The target is the bacterial UPF0102 protein SAMN06265353_1200.

Target sequence: MKGKRFEDIACAYLESKGYKILRRNFYCKGGEIDIIAIEGDTVVFIEVKGSTKMTFGDPAERIDKRKIERLLRCMEEFLAENPYENVRVDALIVRGKEVEHIKGIEL

Starting antibody Fv, with heavy (HC) and light (LC) chains each numbered sequentially: VH: EVQLVESGGGLVQPGGSLRLSCAASGFYVLLNAVHWVRQSPGKGLEWVARIFKLLSETRYADSVKGRFTISADTSKNTAYLQMNSLRAEDTAIYYCSRFSGPDDRALGYWGQGTLVTVSS VL: DIQMTQSPILLSASVGDRVTITCRASQDISNYLAWYQQRTNGSPRLLIYSASSLASGVPSRFSGSRSGTDFTLTISSLQPEDIADYYCQQGYSLPFTFGAGTKVEIK

Folding the sequences together gives this model.
């Protein structure tokens, strides 16, 4: 429920930046990808994080390695059905109605 | 900005080996397939090999299977083409390339190329 | 392998002329057809993808069309900077294959 509202805000933000939303809440074995979208030449897999405390921190440093591994496996499942070759991973941090967008997370 | 830079070409005798490098910037080779295409006066443009590291997928043209190996080092963001048992017909300019868009299967990004000459 | 038969091999035209290059696929390739320009000592440059879509930064005088397995690149008004070799490429299946090329020159 709270995650759905953060994702609604994230999708609106992405659309305002010219992204085309392909899928929301893609479920795979052992995980979920919140948003899959296209920006220009690239399919972007997007992790949405919400903050209920409106606190600050480095969002990229908060993504642990086990979550990255689950994300990669989930991406592989999506790409098996949808054979895109140009891919990126982003994070969106939603704090109230504000969105912080981290493009191109190194995995 | 997406860039691809080939290196490692040169003159080699038949039966010899070379390793070509494709240094990428503006994208990660882990998450983006890299293609090798070569160009020669005799055969024109010829697709050679593809690697998609994320999916552990490699593909090769029949003319190079068993002789060439494509690989990637994600820590250096670089793809490689190891070429063994080289033949005169492998003489070409070798380009690495990447698709222009998610669905088009068109090569929108090309390096400057590196020349491989196989001659006795 | 899918054969791509390109014609003409050599095309001489005047500045301002409408120029047409054709490419025929040996089987159905859907819309997976790209056109490239290559100037002397240069790398191939993508002009058209998906048979008819103009690549970013390419002048609007370039256009592509499809009729079945016959594909056409058109330059509506030839310019001096269009002196180059032109190639078609099918992306339907591996190995990707290219036409033999068309040399375009100004007479």
């Amino acid at each position: 429920m709270k995650g759905k509202r953060f994702e609604d805000i994230a999708c609106a933000y992405l659309e305002s930046k010219g992204y085309k939303i392909l899928r929301r809440n893609f479920y795979c074995k052992g995980g979920e990808i919140d948003i899959i979208a296209i920006e220009g030449d690239t399919v972007v897999f997007i992790e949405v994080k919400g903050s209920t405390k409106m606190t600050f921190g480095d969002p990229a440093e908060r993504i642990d390695k086990r979550k990255i591994e689950r994300l990669l496996r989930c991406m592989e499942e999506f790409l098996a059905e949808n054979p895109y070759e140009n891919v990126r991973v982003d994070a969106l941090i939603v704090r109230g109605k504000e969105v912080e967008h981290i493009k191109g997370i190194e995995l | 900005e997406v860039q691809l830079v080939e290196s490692g070409g040169g003159l080699v005798q038949p039966g010899g080996s070379l390793r070509l490098s494709c240094a990428a910037s503006g994208f990660y080779v882990l998450l983006n397939a890299v293609h090798w295409v070569r160009q020669s006066p005799g055969k024109g443009l010829e697709w050679v090999a593809r690697i998609f590291k994320l999916l552990s997928e490699t593909r090769y043209a029949d003319s190079v299977k068993g002789r060439f190996t494509i690989s990637a080092d994600t820590s250096k963001n670089t793809a490689y083409l190891q070429m063994n048992s080289l033949r005169a017909e492998d003489t070409a300019i070798y380009y690495c390339s990447r698709f222009s868009g998610p669905d088009d299967r068109a090569l929108g990004y090309w390096g400057q190329g590196t020349l491989v000459t196989v001659s006795s | 392998d899918i054969q791509m038969t390109q014609s003409p091999i050599l095309l001489s035209a005047s500045v301002g002329d409408r120029v047409t290059i054709t490419c025929r696929a040996s089987q159905d390739i859907s819309n997976y057809l790209a056109w490239y320009q290559q100037r002397t000592n240069g790398s191939p440059r993508l002009l058209i993808y998906s048979a008819s879509s103009l690549a970013s930064g390419v002048p609007s005088r370039f256009s592509g069309s499809r009729s079945g397995t016959d594909f056409t690149l058109t330059i509506s008004s030839l310019q001096p900077e269009d002196i180059a070799d032109y190639y078609c490429q099918q992306g339907y299946s591996l190995p990707f294959t290219f036409g033999a090329g068309t040399k375009v020159e100004i007479k």

All structures and binding effects described here come from computation rather than measurement.

## Variant 1: HC G101->L

HC G101, in CDR-H3, only grazes target D41 and N86. Leucine here is predicted to impair binding, so the starting design remains the incumbent. The new residue merely brushes target G40 and D41, although neighbouring HC P102 gains contact with target V43. The leucine probably finds too little nonpolar surface to bury itself against.

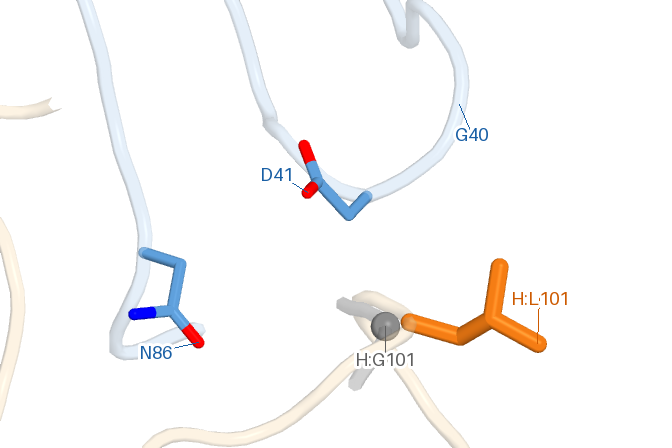
HC G101->L, with the old residue in gray, the new one in orange, and target G40, D41 and N86 in blue. The close-ups each come from a single predicted structure, whose polar contacts are dashed; the discussion ignores those that don't recur across predictions.

## Variant 2: HC G101->K

The same glycine, beside target D41 and N86, becomes lysine. Predicted binding diminishes sharply, and the complex has no reliable pose. A nearby aspartate is evidently not enough to favor a positive charge. Since leucine also loses, the loop may depend on glycine's small size or backbone freedom.

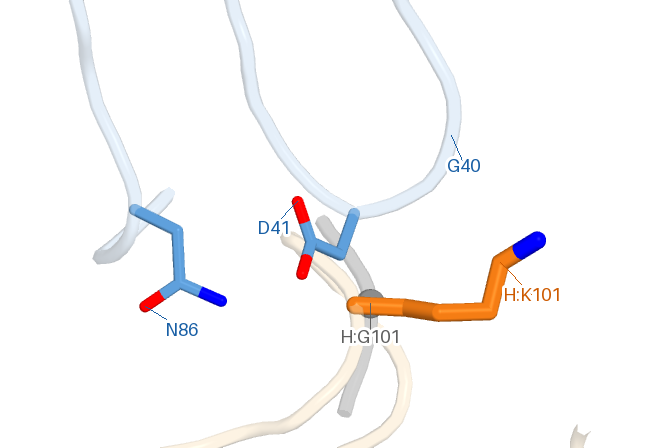
HC G101->K beside target G40, D41 and N86.

## Variant 3: HC Y28->R

In CDR-H1, HC Y28 rests against target E106. Arginine is predicted to leave binding essentially unchanged and is not kept. It makes only glancing contact with E106 and no salt bridge, while HC L30 and L54 pick up target L107 and L72, respectively. Those gains may offset the lost ring packing.

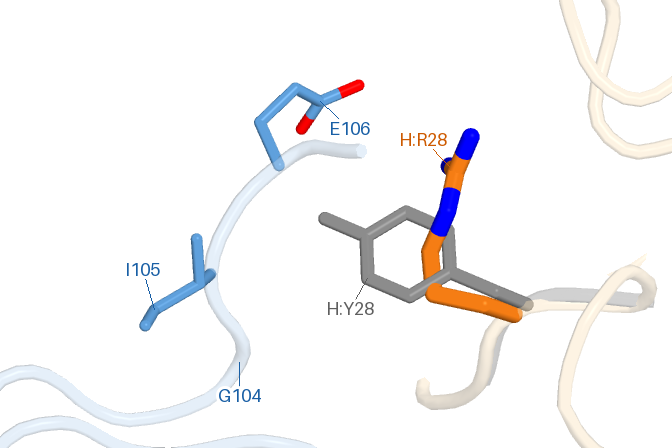
HC Y28->R with target G104, I105 and E106.

## Variant 4: HC P102->A

HC P102, in CDR-H3, nestles against target I38, D41 and Y84. Alanine is predicted to impair binding severely, leaving no trustworthy pose to inspect. Proline likely supplies both a nonpolar surface for this patch and a restraint on the loop's shape.

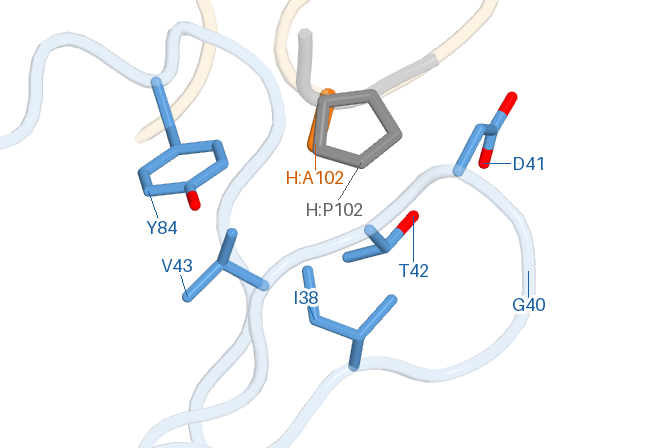
HC P102->A among target residues including I38, D41 and Y84.

## Variant 5: HC L30->F

HC L30, in CDR-H1, scarcely reaches target L107. Phenylalanine is predicted to improve binding, and this variant becomes the incumbent. The ring packs against L72 on a target helix, and elsewhere HC R98 gains a hydrogen bond to target T42. The larger side chain plausibly reaches hydrophobic surface that leucine leaves uncovered.

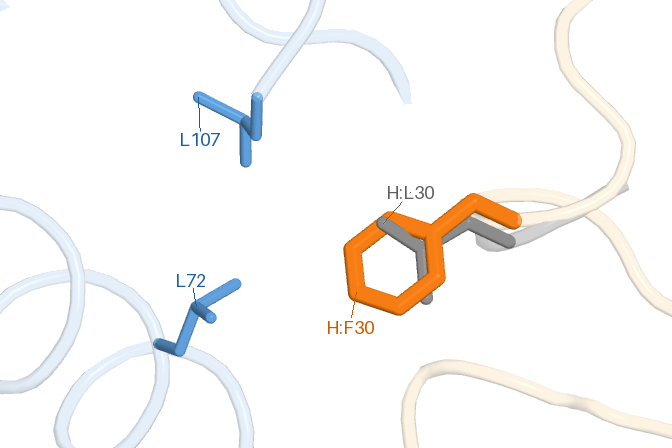
HC L30->F with target L72 and L107.

## Variant 6: HC R98->Y/D103->E

Both positions lie in CDR-H3. HC R98 forms a salt bridge with target D41, hydrogen-bonds to T42 and lies against N86, while HC D103 contacts target Y84. Together the mutations are predicted to diminish binding greatly, and no dependable pose emerges. Losing the arginine's charge pairing is the likelier cause, but the two effects cannot be separated.

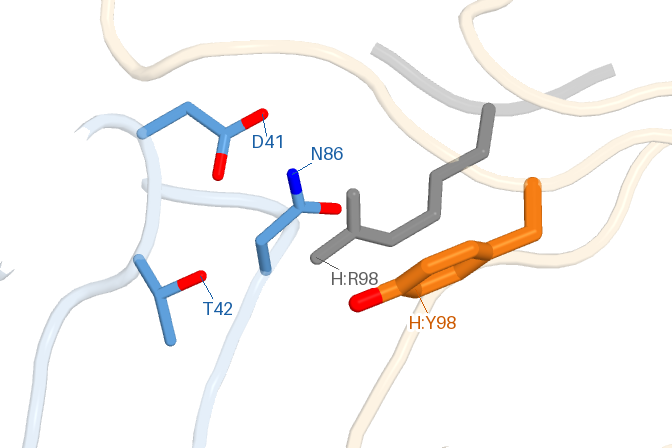
HC R98->Y near target D41, T42 and N86.

## Variant 7: HC P102->W

Tryptophan replaces the proline that sits against target I38, D41 and Y84. This is predicted to impair binding. The tryptophan keeps those partners and adds target T42, V43 and a backbone hydrogen bond with D41, while the HC G101 backbone bonds to target N86. However, the incumbent's hydrogen bonds from HC Y28 to target G104 and from HC R98 to target T42 disappear. Fitting the bulky ring, without proline's rigidity, may cost more than the added contacts return.

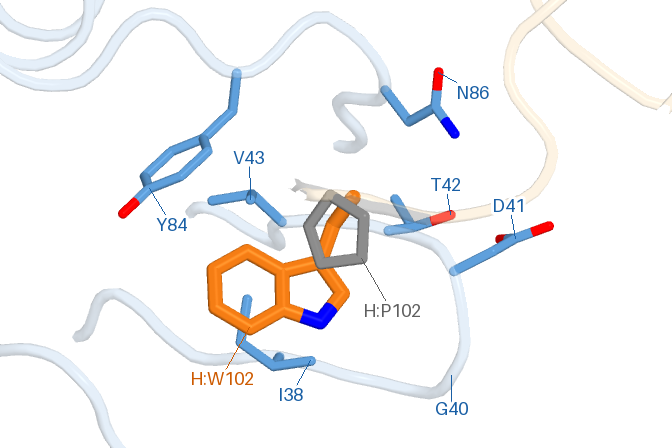
HC P102->W with target residues including I38, D41, T42, V43 and Y84.

## Variant 8: HC F52->L

HC F52, in CDR-H2, lies against target E85. With leucine, binding is predicted to diminish steeply. The smaller residue holds no lasting contact with the target, and HC R50 also loses its packing against E85. The ring probably helps seat that glutamate against the arginine.

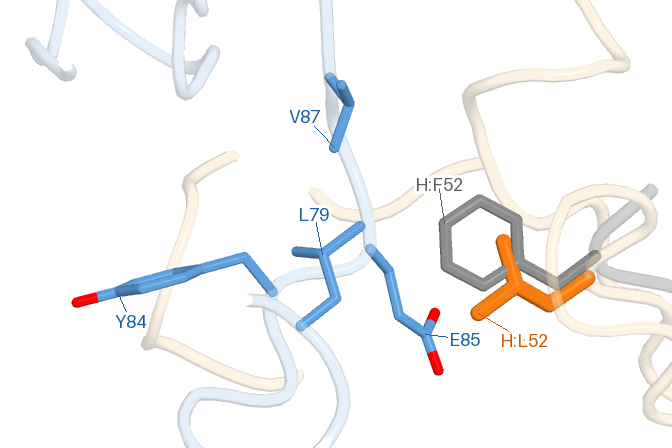
HC F52->L with target L79, Y84, E85 and V87.

## Variant 9: HC Y28->W/D103->Y

In the incumbent, HC Y28 touches target G104 and E106 and hydrogen-bonds to the G104 backbone, while HC D103 meets target Y84. Enlarging both is predicted to impair binding heavily. Most contacts survive, though the tryptophan no longer packs against target G104, nor HC R50 against target E85. These modest changes neither explain so large a drop nor single out one mutation.

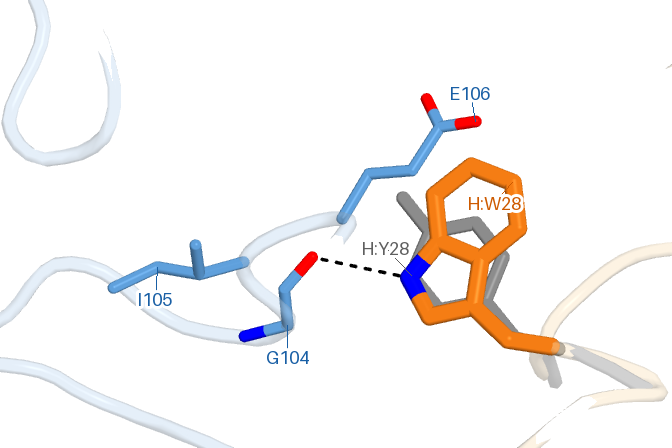
HC Y28->W beside target G104, I105 and E106.

## Variant 10: HC F52->L/Y109->R

HC F52 covers target E85, and HC Y109, at the end of CDR-H3, both touches and hydrogen-bonds to target D41. The pair of mutations is predicted to diminish binding strongly, with the pose left uncertain. HC F52->L is very costly alone, so this says little about the arginine.

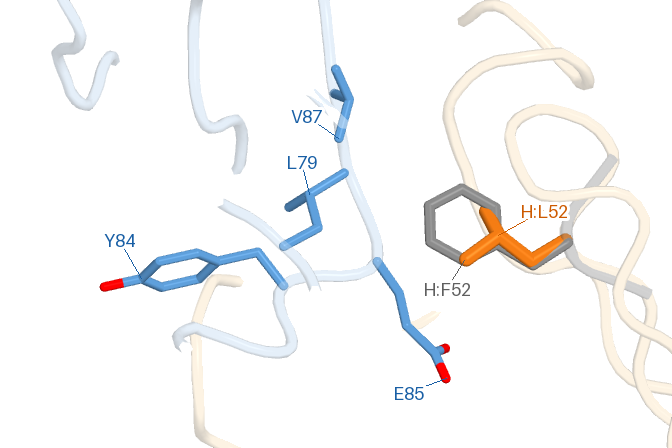
HC F52->L, with the variant laid onto the earlier design's pose, near target L79, Y84, E85 and V87.

## Variant 11: HC L55->G

HC L55, in CDR-H2, leans on E76 and L79 of the target helix. Removing its side chain is predicted to impair binding drastically, and the antibody can no longer be placed with confidence. Glycine presumably gives up the hydrophobic contact with the helix and may also loosen the loop.

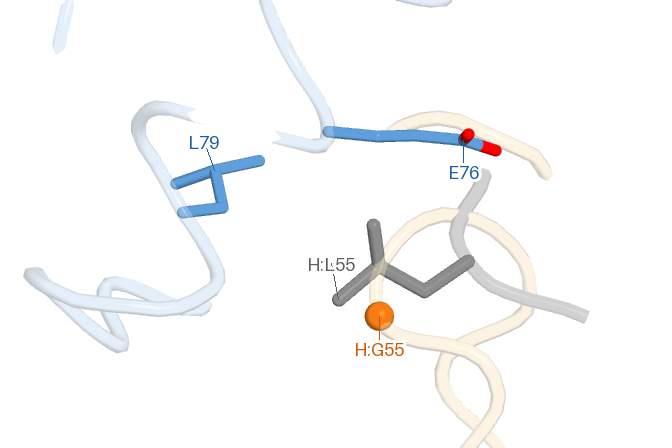
HC L55->G facing target E76 and L79.

## Variant 12: HC L31->V

HC L31, in CDR-H1, pairs its backbone with that of target V87 and packs against V87 and R88. Valine is predicted to diminish binding markedly. The hydrogen bond and V87 packing persist, but the R88 contact goes. A shorter, beta-branched side chain may fit this target strand less well, though the visible change is small for such a loss.

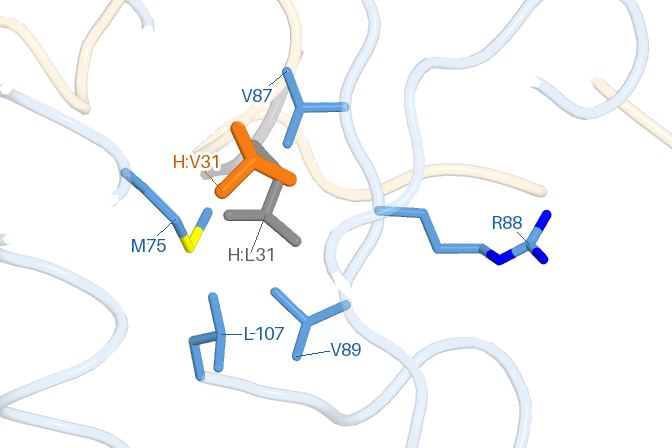
HC L31->V amid target M75, V87, R88, V89 and L107.

## Variant 13: HC R98->N

Here the arginine that engages target D41, T42 and N86 is mutated alone. The change is predicted to impair binding severely and yields no credible pose. Asparagine can still hydrogen-bond, but it is short and neutral. As with the tyrosine variant, the result suggests that the site needs arginine's charge and reach.

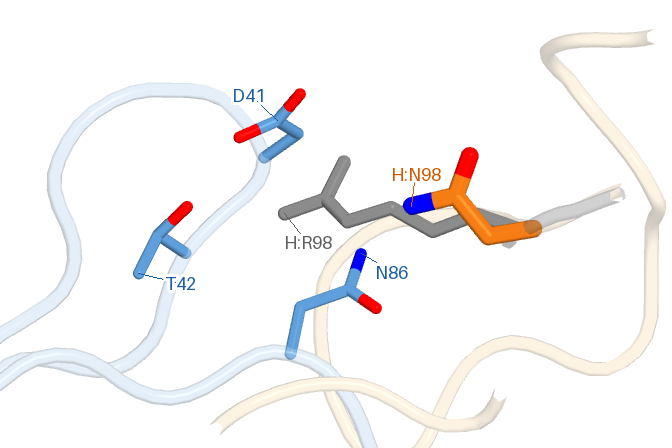
HC R98->N, with the variant overlaid on the earlier design's pose, beside target D41, T42 and N86.

## Variant 14: HC S100->R

HC S100, in CDR-H3, skims target D41 and N86. Arginine at this position is predicted to diminish binding. It engages those residues no more closely than serine, and HC R98 loses its hydrogen bond to target T42. The extra bulk or charge may disturb the loop without finding a partner of its own.

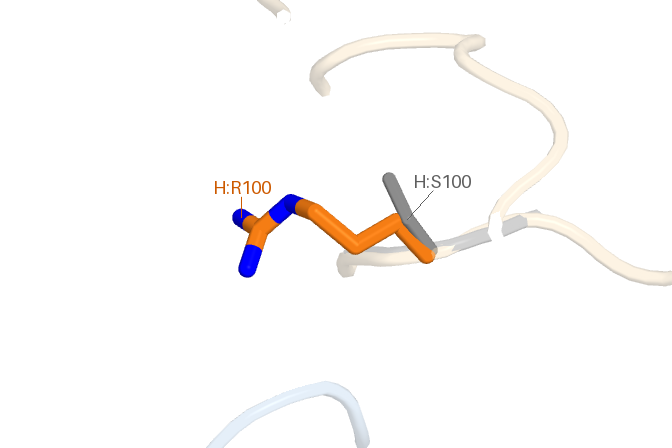
HC S100->R, with no target residue close enough to be drawn.

## Variant 15: HC F30->V/R98->S

These mutations shorten HC F30, which contacts target L72, and HC R98, the partner of target D41, T42 and N86. They are predicted to impair binding greatly, and the modelled pose is unreliable. Either could contribute, although the asparagine variant suggests that losing the arginine would be enough.

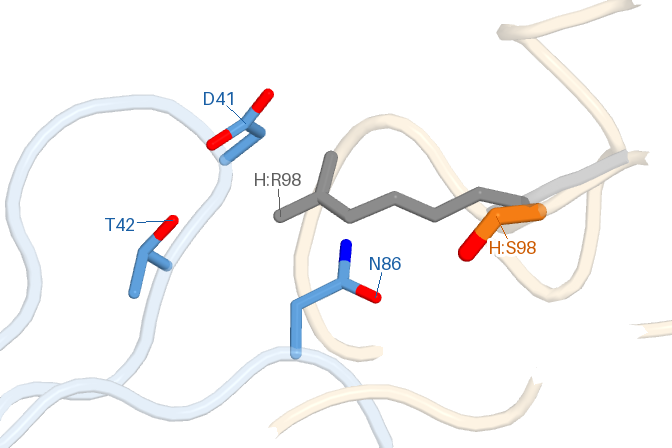
HC R98->S, with the variant placed on the earlier design's pose, near target D41, T42 and N86.

## Variant 16: HC Y28->F

HC Y28 lies against target G104 and E106 and hydrogen-bonds to the G104 backbone. Removing its hydroxyl is predicted to boost binding, giving a new incumbent that carries both HC F28 and F30. The hydrogen bond is gone, but the ring now packs along target G104, I105 and E106. Phenylalanine may settle more freely on this loop, and a surface hydrogen bond is often worth little when water can supply the same.

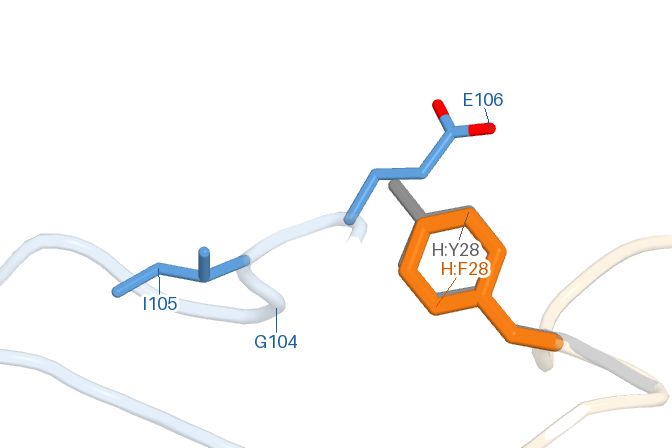
HC Y28->F alongside target G104, I105 and E106.

## Variant 17: HC R50->H/F99->K

HC R50 in CDR-H2 and HC F99 in CDR-H3 both press against target E85. The arginine also forms a salt bridge with it, and the phenylalanine's backbone hydrogen-bonds to target N86. Replacing both is predicted to diminish binding sharply. The pose shifts, neither new residue keeps a stable contact, and HC D103 leaves target Y84. Dismantling the site around E85 is the likely cause, with each mutation's share unknown.

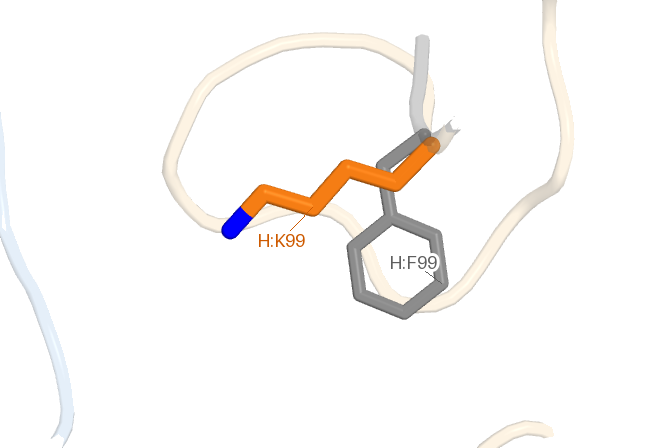
HC F99->K, with the old binder laid onto the new pose and no target residue near enough to be drawn.

## Variant 18: HC L107->F/Y109->R

In CDR-H3, HC L107 has no consistent target contact, whereas HC Y109 touches and hydrogen-bonds to target D41. The double mutation is predicted to improve binding, and both changes are kept. Neither new residue contacts the target persistently, so the contacts do not explain the gain. Better loop support or longer-range attraction to the acidic D41 is possible, but neither mutation can be credited alone.

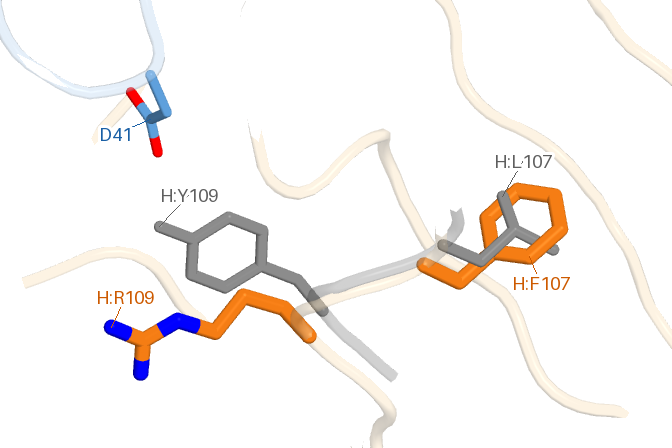
HC L107->F/Y109->R with target D41.

## The final design and what the predictions favor

The best design carries HC Y28->F/L30->F/L107->F/Y109->R with an unchanged LC. Together these mutations are predicted to improve binding greatly over the start, and the interface is modelled with confidence.

Final sequence: VH: EVQLVESGGGLVQPGGSLRLSCAASGFFVFLNAVHWVRQSPGKGLEWVARIFKLLSETRYADSVKGRFTISADTSKNTAYLQMNSLRAEDTAIYYCSRFSGPDDRAFGRWGQGTLVTVSS VL: DIQMTQSPILLSASVGDRVTITCRASQDISNYLAWYQQRTNGSPRLLIYSASSLASGVPSRFSGSRSGTDFTLTISSLQPEDIADYYCQQGYSLPFTFGAGTKVEIK

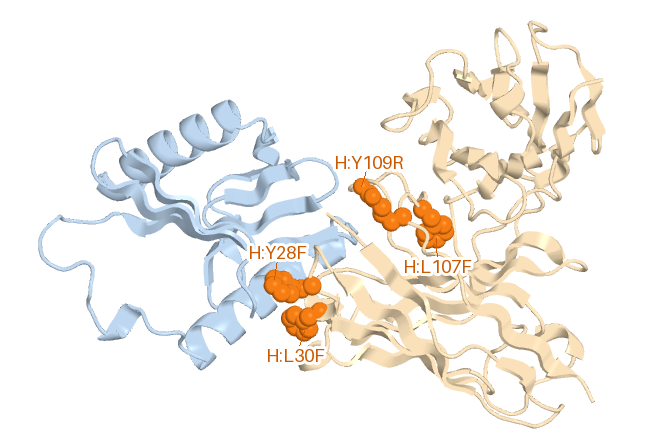
The whole final complex, with the target pale blue, the binder pale orange and the side chains that differ from the start as orange spheres.

The predictions favor an HC interface centred on target E85, N86 and V87. The backbones of HC L31 and A33 pair with this segment, supported by hydrogen bonds from HC N32 and the F99 backbone. Target E85 appears to want a positive partner and aromatic walls, receiving a salt bridge from HC R50, a hydrogen bond from HC H35 and packing from HC F52 and F99. Nearby, target D41 and T42 favor arginine at HC 98, and the target I38/Y84 patch favors proline at HC 102 over both alanine and tryptophan.

Around this core, the predictions favor hydrophobic side chains with enough reach: phenylalanine at HC 30 for target L72, leucine at HC 55 for target E76 and L79, leucine at HC 31 along the target strand, and phenylalanine at HC 28, whose contact with target E106 persists in the final design. HC F107 and R109 are favored as a pair, for reasons that remain unclear.

The predictions argue against shrinking HC 31, 52 or 55, giving up the salt bridges to target D41 and E85, or putting large side chains at HC 100 and 101. A positive charge placed near an acidic target residue does not by itself improve predicted binding, and neither does a larger ring that adds contacts while displacing existing ones.